# Side-chain changes in a minibinder against a phage tail assembly protein

The target is a phage tail assembly protein from Enterobacterales.

Target sequence: MEKHALLYGVKVGDKVHTDFMVRIPVVRDTIEALRLTDEACGTTEGAAAGMYYRVAVMAQAITALGDLPKEAITPELLLDELNDDDFDIIDAQIEAIKKKRMDSNSSSAVTEPSSSPSDGTASASSKSAE

Starting binder sequence: SRRFLTPHLRLFFRIAENGPEDDMRIILRVVEDYFRGGRSDRFMQELFGDNEEEVRELRELLERRLAQ

In silico complex, binder last:
């Protein structure tokens, strides 16, 4: 796992946490984020619920944030202490990981050594030769 | 027809058929909010797309499962 740095970091107590790691969100993160949104907002529709949902998905996807225990990485912490530039940094990293996996899957589909070896060195009339 | 469902709606049907009751209750709350006035909501459109009839089917299935 590669660590990345926030621009401003997240302040908890006297400490500012600046290093983070993320994973690609999975469908379970959707369900948990919906549960958290309903609990916090009393609804799952509307712009405020939508924003809470996005932050809740991000909180699930963060696998490390400085020295914080995982259970401290909550939607409320991010809403209260994460600068919007840092939100964009985390979101961009998630998208970068998705792109890398997607490109790797395409390369895996193509990386089979199916590019012809030097069979193309055959002479122009070698078509009839075995 | 489930072949045109959003990925979220396909997941919600799978949970409604075979998933834990706690997950079903959350999905039912989302579906209830959808019909309560969320149909034009941008977030609800991301979840459900143009699949209002299928969301009605999902609600009915969830209600049956949770009543048991």
């Amino acid at each position: 796992m590669e660590k990345h740095a926030l621009l401003y970091g997240v302040k908890v107590g006297d400490k500012v946490h600046t290093d983070f790691m993320v994973r690609i969100p999975v469908v379970r993160d959707t369900i948990e984020a919906l549960r958290l949104t309903d609990e916090a907002c009393g609804t799952t529709e509307g712009a405020a619920a939508g924003m809470y949902y996005r932050v809740a998905v991000m909180a699930q996807a963060i696998t490390a944030l400085g020295d914080l225990p995982k259970e401290a990485i909550t939607p409320e912490l991010l809403l209260d202490e994460l600068n919007d530039d840092d939100f964009d940094i985390i979101d961009a990293q998630i998208e970068a990981i998705k792109k890398k996996r997607m490109d790797s899957n395409s390369s895996s589909a193509v990386t089979e050594p199916s590019s012809s070896p030097s069979d193309g060195t055959a002479s122009a009339s070698s078509k009839s030769a075995e | 027809s489930r072949r045109f469902l959003t990925p979220h709606l396909r997941l919600f049907f799978r949970i409604a058929e075979n998933g834990p009751e706690d997950d079903m209750r959350i999905i039912l709350r989302v579906v209830e909010d959808y019909f309560r006035g969320g149909r034009s909501d941008r977030f609800m459109q991301e979840l459900f797309g143009d699949n209002e009839e299928e969301v009605r089917e999902l609600r009915e299935l969830l209600e049956r499962r949770l009543a048991q």

All structures and binding outcomes here are computed predictions, not experimental measurements.

## 1. I26F

The I26F variant's predicted affinity for the target is lower than that of the starting design. The binder's I26, in helix 2, rests against the target's L34 and R35. With phenylalanine there, the binder has no reliably predicted placement, so the new contacts are unknown. The rigid ring may be too bulky for the space beside the target helix. I26 stays.

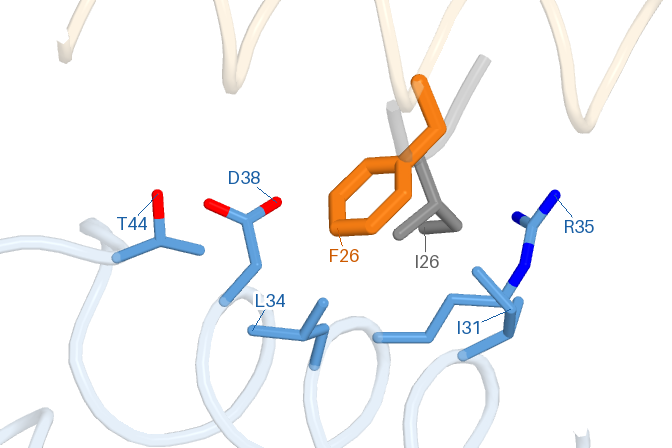
I26F beside target I31, L34, R35, D38 and T44, with the old side chain in gray, the new one in orange and target residues in blue. Dashes in these pictures mark polar contacts in a single prediction; some don't hold up in repeat predictions, and the text doesn't count them.

## 2. I26Y

In the prediction, I26Y renders the binder less sticky toward the target than the starting design. Again the modelled complex is too uncertain to say what replaces isoleucine's packing against target L34 and R35. Tyrosine adds a hydroxyl that could form a hydrogen bond, but it carries the same ring as phenylalanine and probably the same problem of fit. The change is dropped.

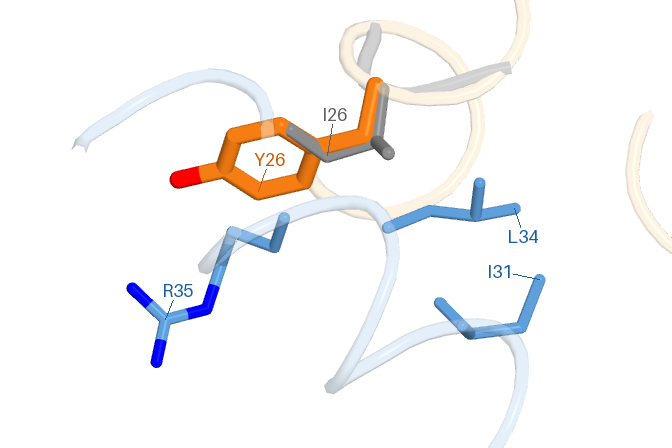
I26Y with target I31, L34 and R35, the variant superimposed on the earlier design's pose.

## 3. F12R

The binder with F12R is predicted to underperform the starting design. Its F12, in helix 1, lies against the target's I31 and L34, while the arginine variant yields no trustworthy arrangement of the two chains. A charged group is costly to strip of water, and these hydrocarbon side chains offer it no polar partner, which likely explains the loss. F12 is retained.

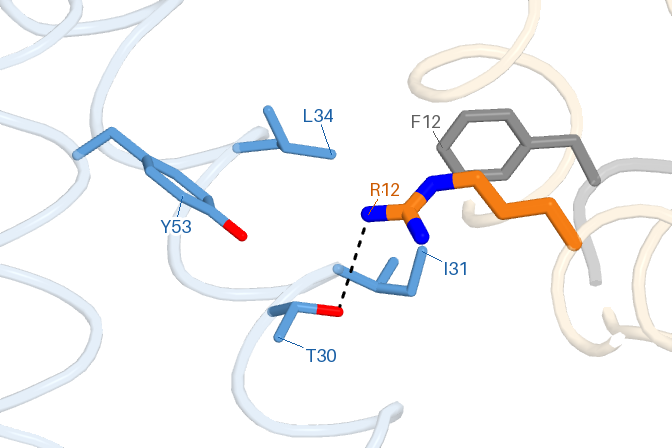
F12R shown with target T30, I31, L34 and Y53.

## 4. D41F

With D41F, the predicted association with the target seems to hold at about the starting level. The binder's loop residue D41 hydrogen-bonds to the backbone of target G46, although it sits near another negative charge, target E45. Phenylalanine removes both the bond and the charge, and leans on target G46 and A47 instead.

Elsewhere, binder F12 picks up target T30, and binder F43 loses target L34. The gains and losses may simply cancel. The starting design remains the best design so far.

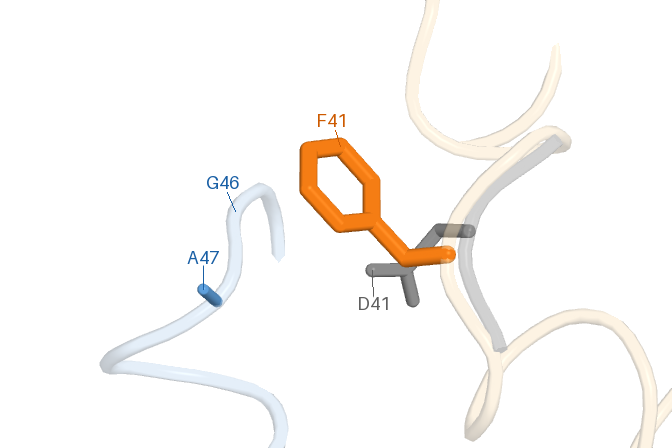
D41F with target G46 and A47, the old binder superimposed on the new pose.

## 5. I26W

The I26W variant's computed affinity is far lower than that of the starting design. Isoleucine's contacts with target L34 and R35 give way to a complex that cannot be modelled with confidence. Tryptophan is the largest of the aromatic residues and fares worst of them here, which supports the idea that room is limited. I26 stays.

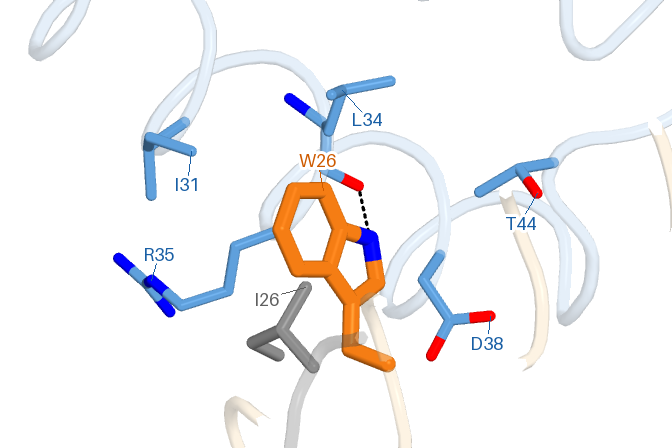
I26W among target I31, L34, R35, D38 and T44.

## 6. R29K

As modelled, R29K makes the binder much stickier toward the target than the starting design. Arginine at this helix 2 position lies against target D38 and forms a salt bridge with it, and lysine does the same. The contacts therefore do not explain such a large gain, though lysine's smaller charged tip might be easier to accommodate. The R29K variant becomes the best design so far.

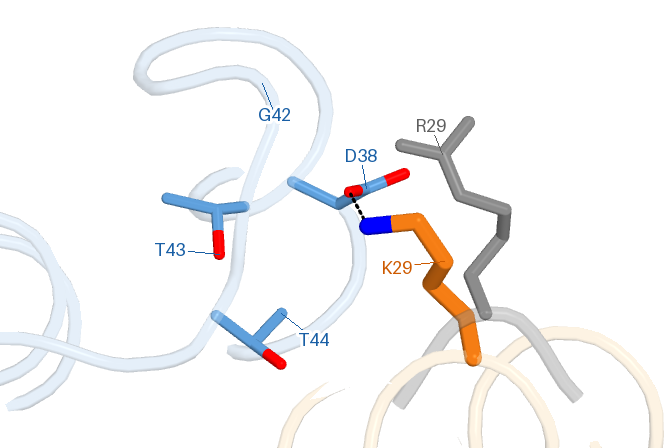
R29K next to target D38, G42, T43 and T44.

## 7. L11A

The binder with L11A is predicted to outbind the best design so far by a wide margin. Leucine in helix 1 touches target V27 and T30, whereas alanine reaches only V27. Its neighbours in the binder take over target T30: H8 now presses against it and hydrogen-bonds to it, and F12 contacts it too. In exchange, binder H8 loses its hydrogen bond to target Y53, and binder F12 and D41 stop packing against target L34 and G46, respectively.

A plausible reading is that leucine is in the way, and trimming it lets helix 1 settle better. A11 is carried forward with K29.

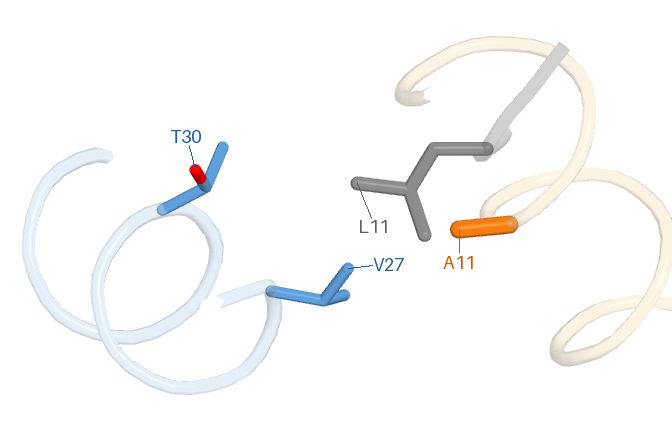
L11A facing target V27 and T30.

## 8. D41E

With D41E, the modelled association seems to deteriorate relative to the best design so far. Glutamate avoids the close approach to target E45 and touches target G46, but it lacks aspartate's hydrogen bond to the G46 backbone. Binder M44 also loses contact with target E45. The extra methylene probably puts the carboxylate out of position for that bond, so keeping the charge is not enough. D41 stays.

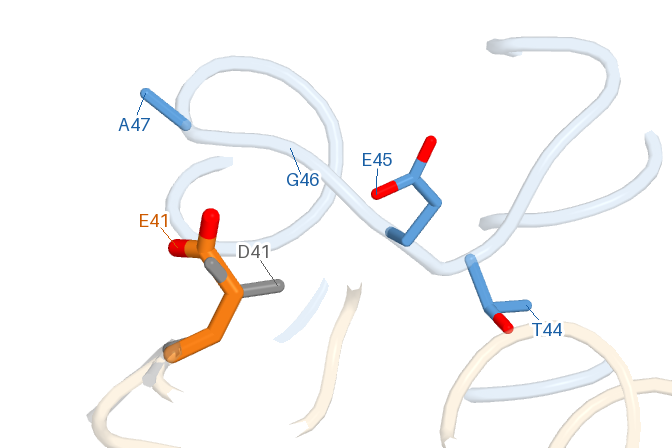
D41E alongside target T44, E45, G46 and A47.

## 9. F43V

The F43V variant's predicted affinity is higher than that of the best design so far. Phenylalanine in the binder's helix 3 sits against target G50 and Y53, and valine keeps those partners, so the contacts give no clear reason for the gain. Glycine lets another helix come close, and a compact hydrophobic residue may suit that surface better than a large ring. V43 joins A11 and K29 in the best design so far.

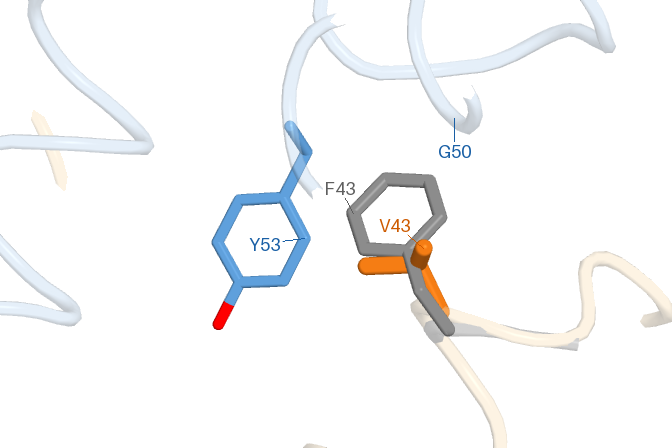
F43V with target G50 and Y53, the old binder overlaid on the new pose.

## 10. D33N

D33N is predicted to leave the binder far less sticky than the best design so far. Its D33, in helix 2, hydrogen-bonds to the backbone and side chain of target T44 and nestles against T44 and E45, near the like charge of target D38. Asparagine keeps the side-chain bond and the E45 contact, but loses the backbone bond and the packing against T44. Binder K29 also loses a hydrogen bond to the backbone of target G42, and binder M44 comes off target T44.

Asparagine swaps an acceptor oxygen for a donor group, which may loosen the hold on this whole target loop. Removing the charge near target D38 does not compensate, nor does binder D41 moving clear of target E45. D33 is kept.

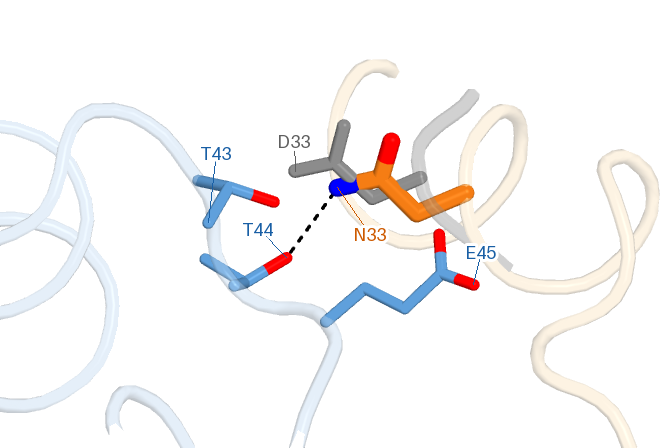
D33N against target T43, T44 and E45.

## 11. I26V

The binder with I26V is expected to roughly match the best design so far. Valine meets target L34 and R35 just as isoleucine does. Both are hydrophobic and branch close to the backbone, and isoleucine's extra carbon appears to add little. With no clear gain, I26 remains.

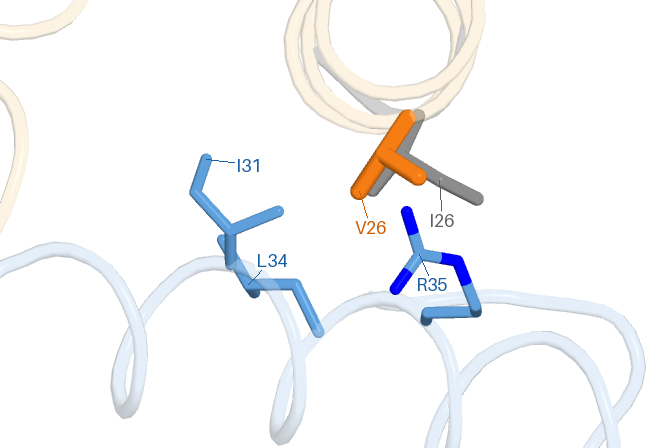
I26V beside target I31, L34 and R35.

## 12. I26Q

With I26Q, the computed association seems to weaken compared with the best design so far. Glutamine still reaches target L34 and R35, but the surrounding contacts suffer. Binder D23 loses its salt bridge to target R35, binder K29 its hydrogen bond to the backbone of target G42, and binder V30 its contact with target T44. A longer, polar side chain may disturb how helix 2 sits, consistent with a preference for compact aliphatic residues here. The change is not kept.

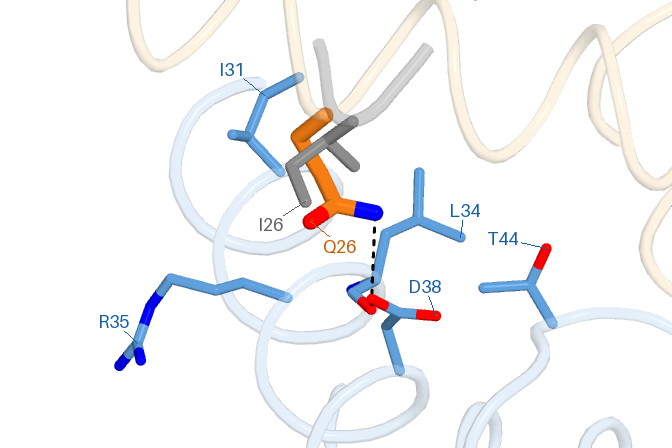
I26Q shown with target I31, L34, R35, D38 and T44.

## 13. F4E

The F4E variant's predicted affinity is about the same as that of the best design so far. Position 4 is in a loop near the binder's N-terminus, where neither phenylalanine nor glutamate touches the target consistently. That is presumably why such a drastic switch in chemistry matters so little. F4 stays.

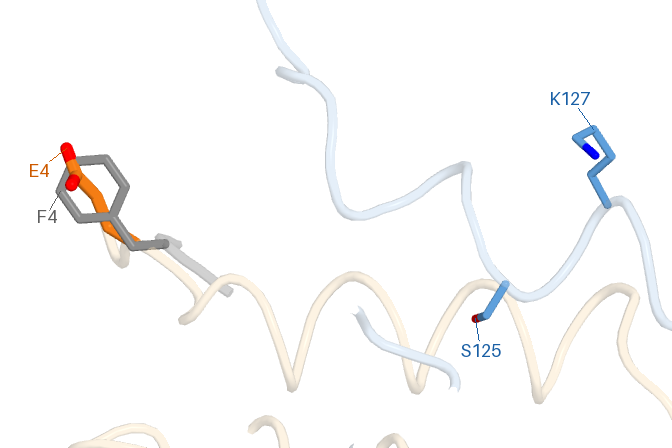
F4E with target S125 and K127.

## 14. D33H

In the prediction, D33H renders the binder much less sticky than the best design so far. Histidine rests on target T43, giving up aspartate's hydrogen bonding to target T44 and its packing against T44 and E45. Binder K29 again loses its bond to the backbone of target G42. Together with D33N, this suggests that the target loop favors a short carboxylate, which neither an amide nor an imidazole can imitate. D33 is retained.

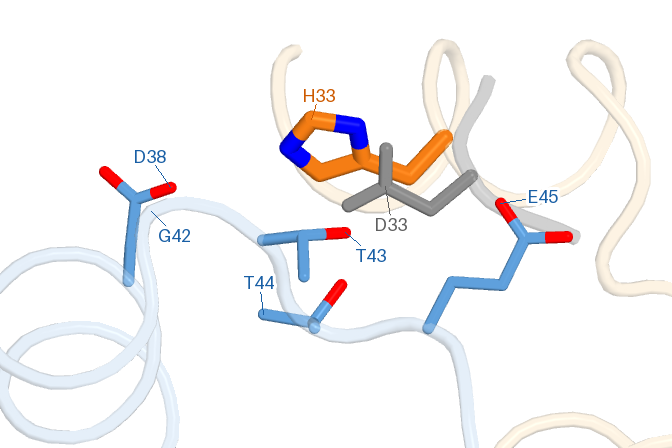
D33H among target D38, G42, T43, T44 and E45.

## 15. F12V

The binder with F12V is predicted to fall short of the best design so far. Phenylalanine spans target T30 and I31, while valine only grazes I31, and binder V43 loses contact with target G50. Valine is hydrophobic but probably too short. Since arginine also does worse, position 12 seems to need both reach and a nonpolar surface. F12 stays.

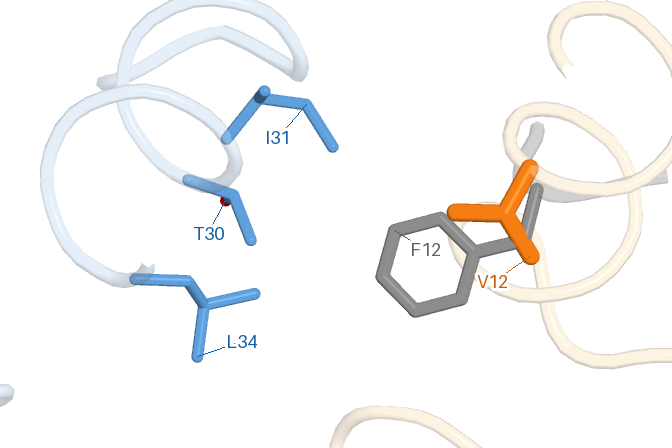
F12V facing target T30, I31 and L34.

## 16. L47F

With L47F, the predicted association seems to hold near that of the best design so far. Leucine in the binder's helix 3 contacts target L34, and phenylalanine extends this to target T30 and Y53. Meanwhile, binder M44 loses its contact with target T44, which may offset the wider coverage. Touching more of the target is not automatically a gain, and L47 is kept.

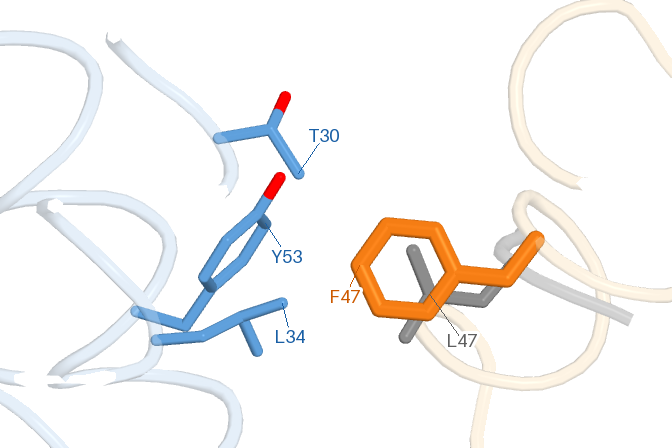
L47F next to target T30, L34 and Y53.

## 17. P7L

The P7L variant's modelled affinity is essentially that of the best design so far. Neither proline nor leucine at this spot early in the binder's helix 1 makes lasting contact with the target. Proline is usually well tolerated in a helix's first turn, so there may be little strain for leucine to relieve. P7 remains.

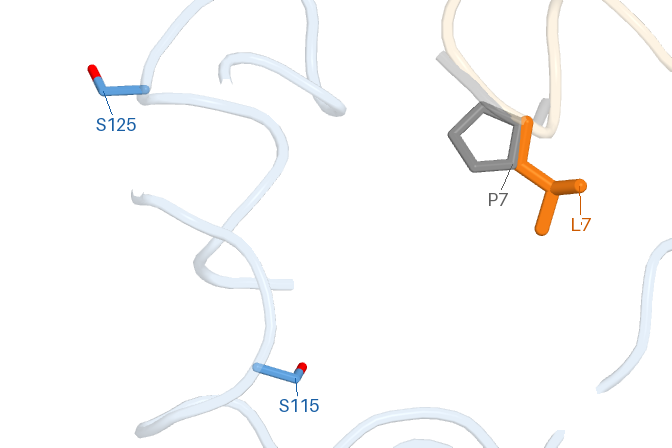
P7L with target S115 and S125.

## 18. D41H

As computed, D41H makes the binder less sticky than the best design so far. Histidine removes the negative charge near target E45 and lies against target G46, but the hydrogen bond to the G46 backbone disappears. So does binder M44's contact with target T44.

Phenylalanine gives up the same bond without a clear penalty, perhaps because it also reaches target A47, though that trial uses the starting design. Histidine apparently offers too little in return, and D41 stays.

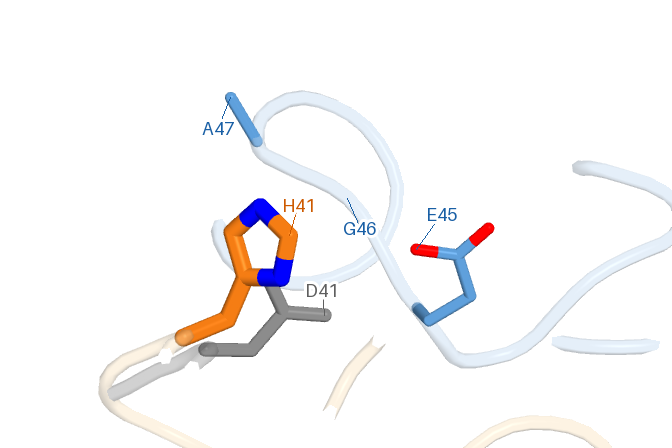
D41H alongside target E45, G46 and A47.

## 19. D41K

The binder with D41K is predicted to underperform the best design so far by a large margin. A positive charge near target E45 looks attractive on paper, yet lysine forms no salt bridge and merely brushes target G46. Aspartate's bond to the G46 backbone is lost, along with binder M44's contact with target T44. The likely lesson is that a well-placed hydrogen bond can matter more than matching nearby charges. The change is dropped.

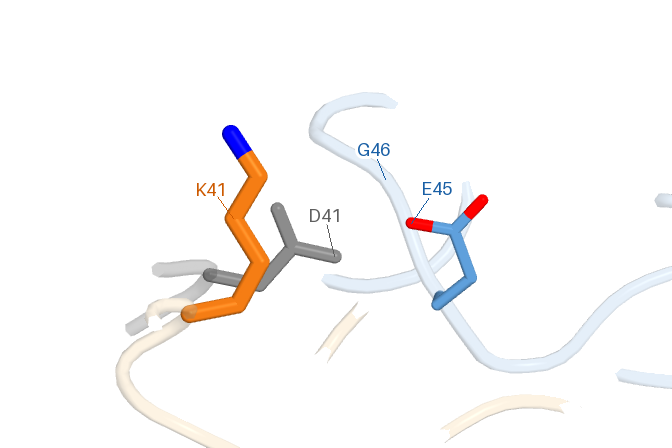
D41K beside target E45 and G46.

## The best design overall

The best design carries L11A+R29K+F43V. It is predicted to bind far better than the starting design, and its interface is modelled with confidence.

Final binder sequence: SRRFLTPHLRAFFRIAENGPEDDMRIILKVVEDYFRGGRSDRVMQELFGDNEEEVRELRELLERRLAQ

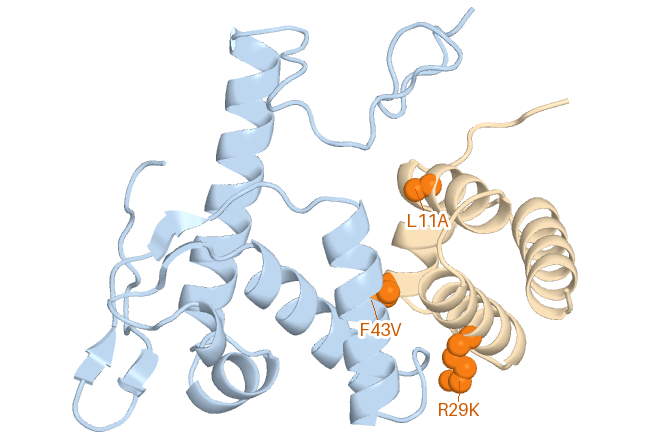
The whole final complex, with the target in pale blue, the binder in pale orange and the side chains changed by L11A+R29K+F43V as orange spheres.

## What this target wants from a binder

The predictions favor well-sized hydrophobic side chains over the target's helical patch of V27, T30, I31 and L34. Binder position 12 does best with phenylalanine, while neighbouring position 11 does much better with alanine than leucine, apparently leaving room for binder H8 to bond to target T30. Binder position 26 favors isoleucine or valine. The binder's I15, I27, V30 and L47 complete this surface, and phenylalanine is tolerated at 47. Against target G50 and Y53, valine is preferred to phenylalanine at binder position 43.

Along the target loop from G42 to G46, the predictions favor hydrogen bonds to the backbone. Binder D33 engages target T44, binder D41 engages target G46, and binder K29 reaches target G42 while pairing with target D38. Lysine is strongly preferred to arginine at 29, and binder M44 adds packing against the loop. Binder D23 also forms salt bridges with target R28 and R35, as does binder E46 with target R54, though no trial tests those positions.

The predictions disfavor aromatic rings or glutamine at binder position 26, arginine or valine at 12, asparagine or histidine at 33, and glutamate, histidine or lysine at 41. They favor keeping the aspartates at 33 and 41 despite the acidic target residues nearby, and show no clear benefit from the changes at binder positions 4 and 7, which lie outside the steady interface.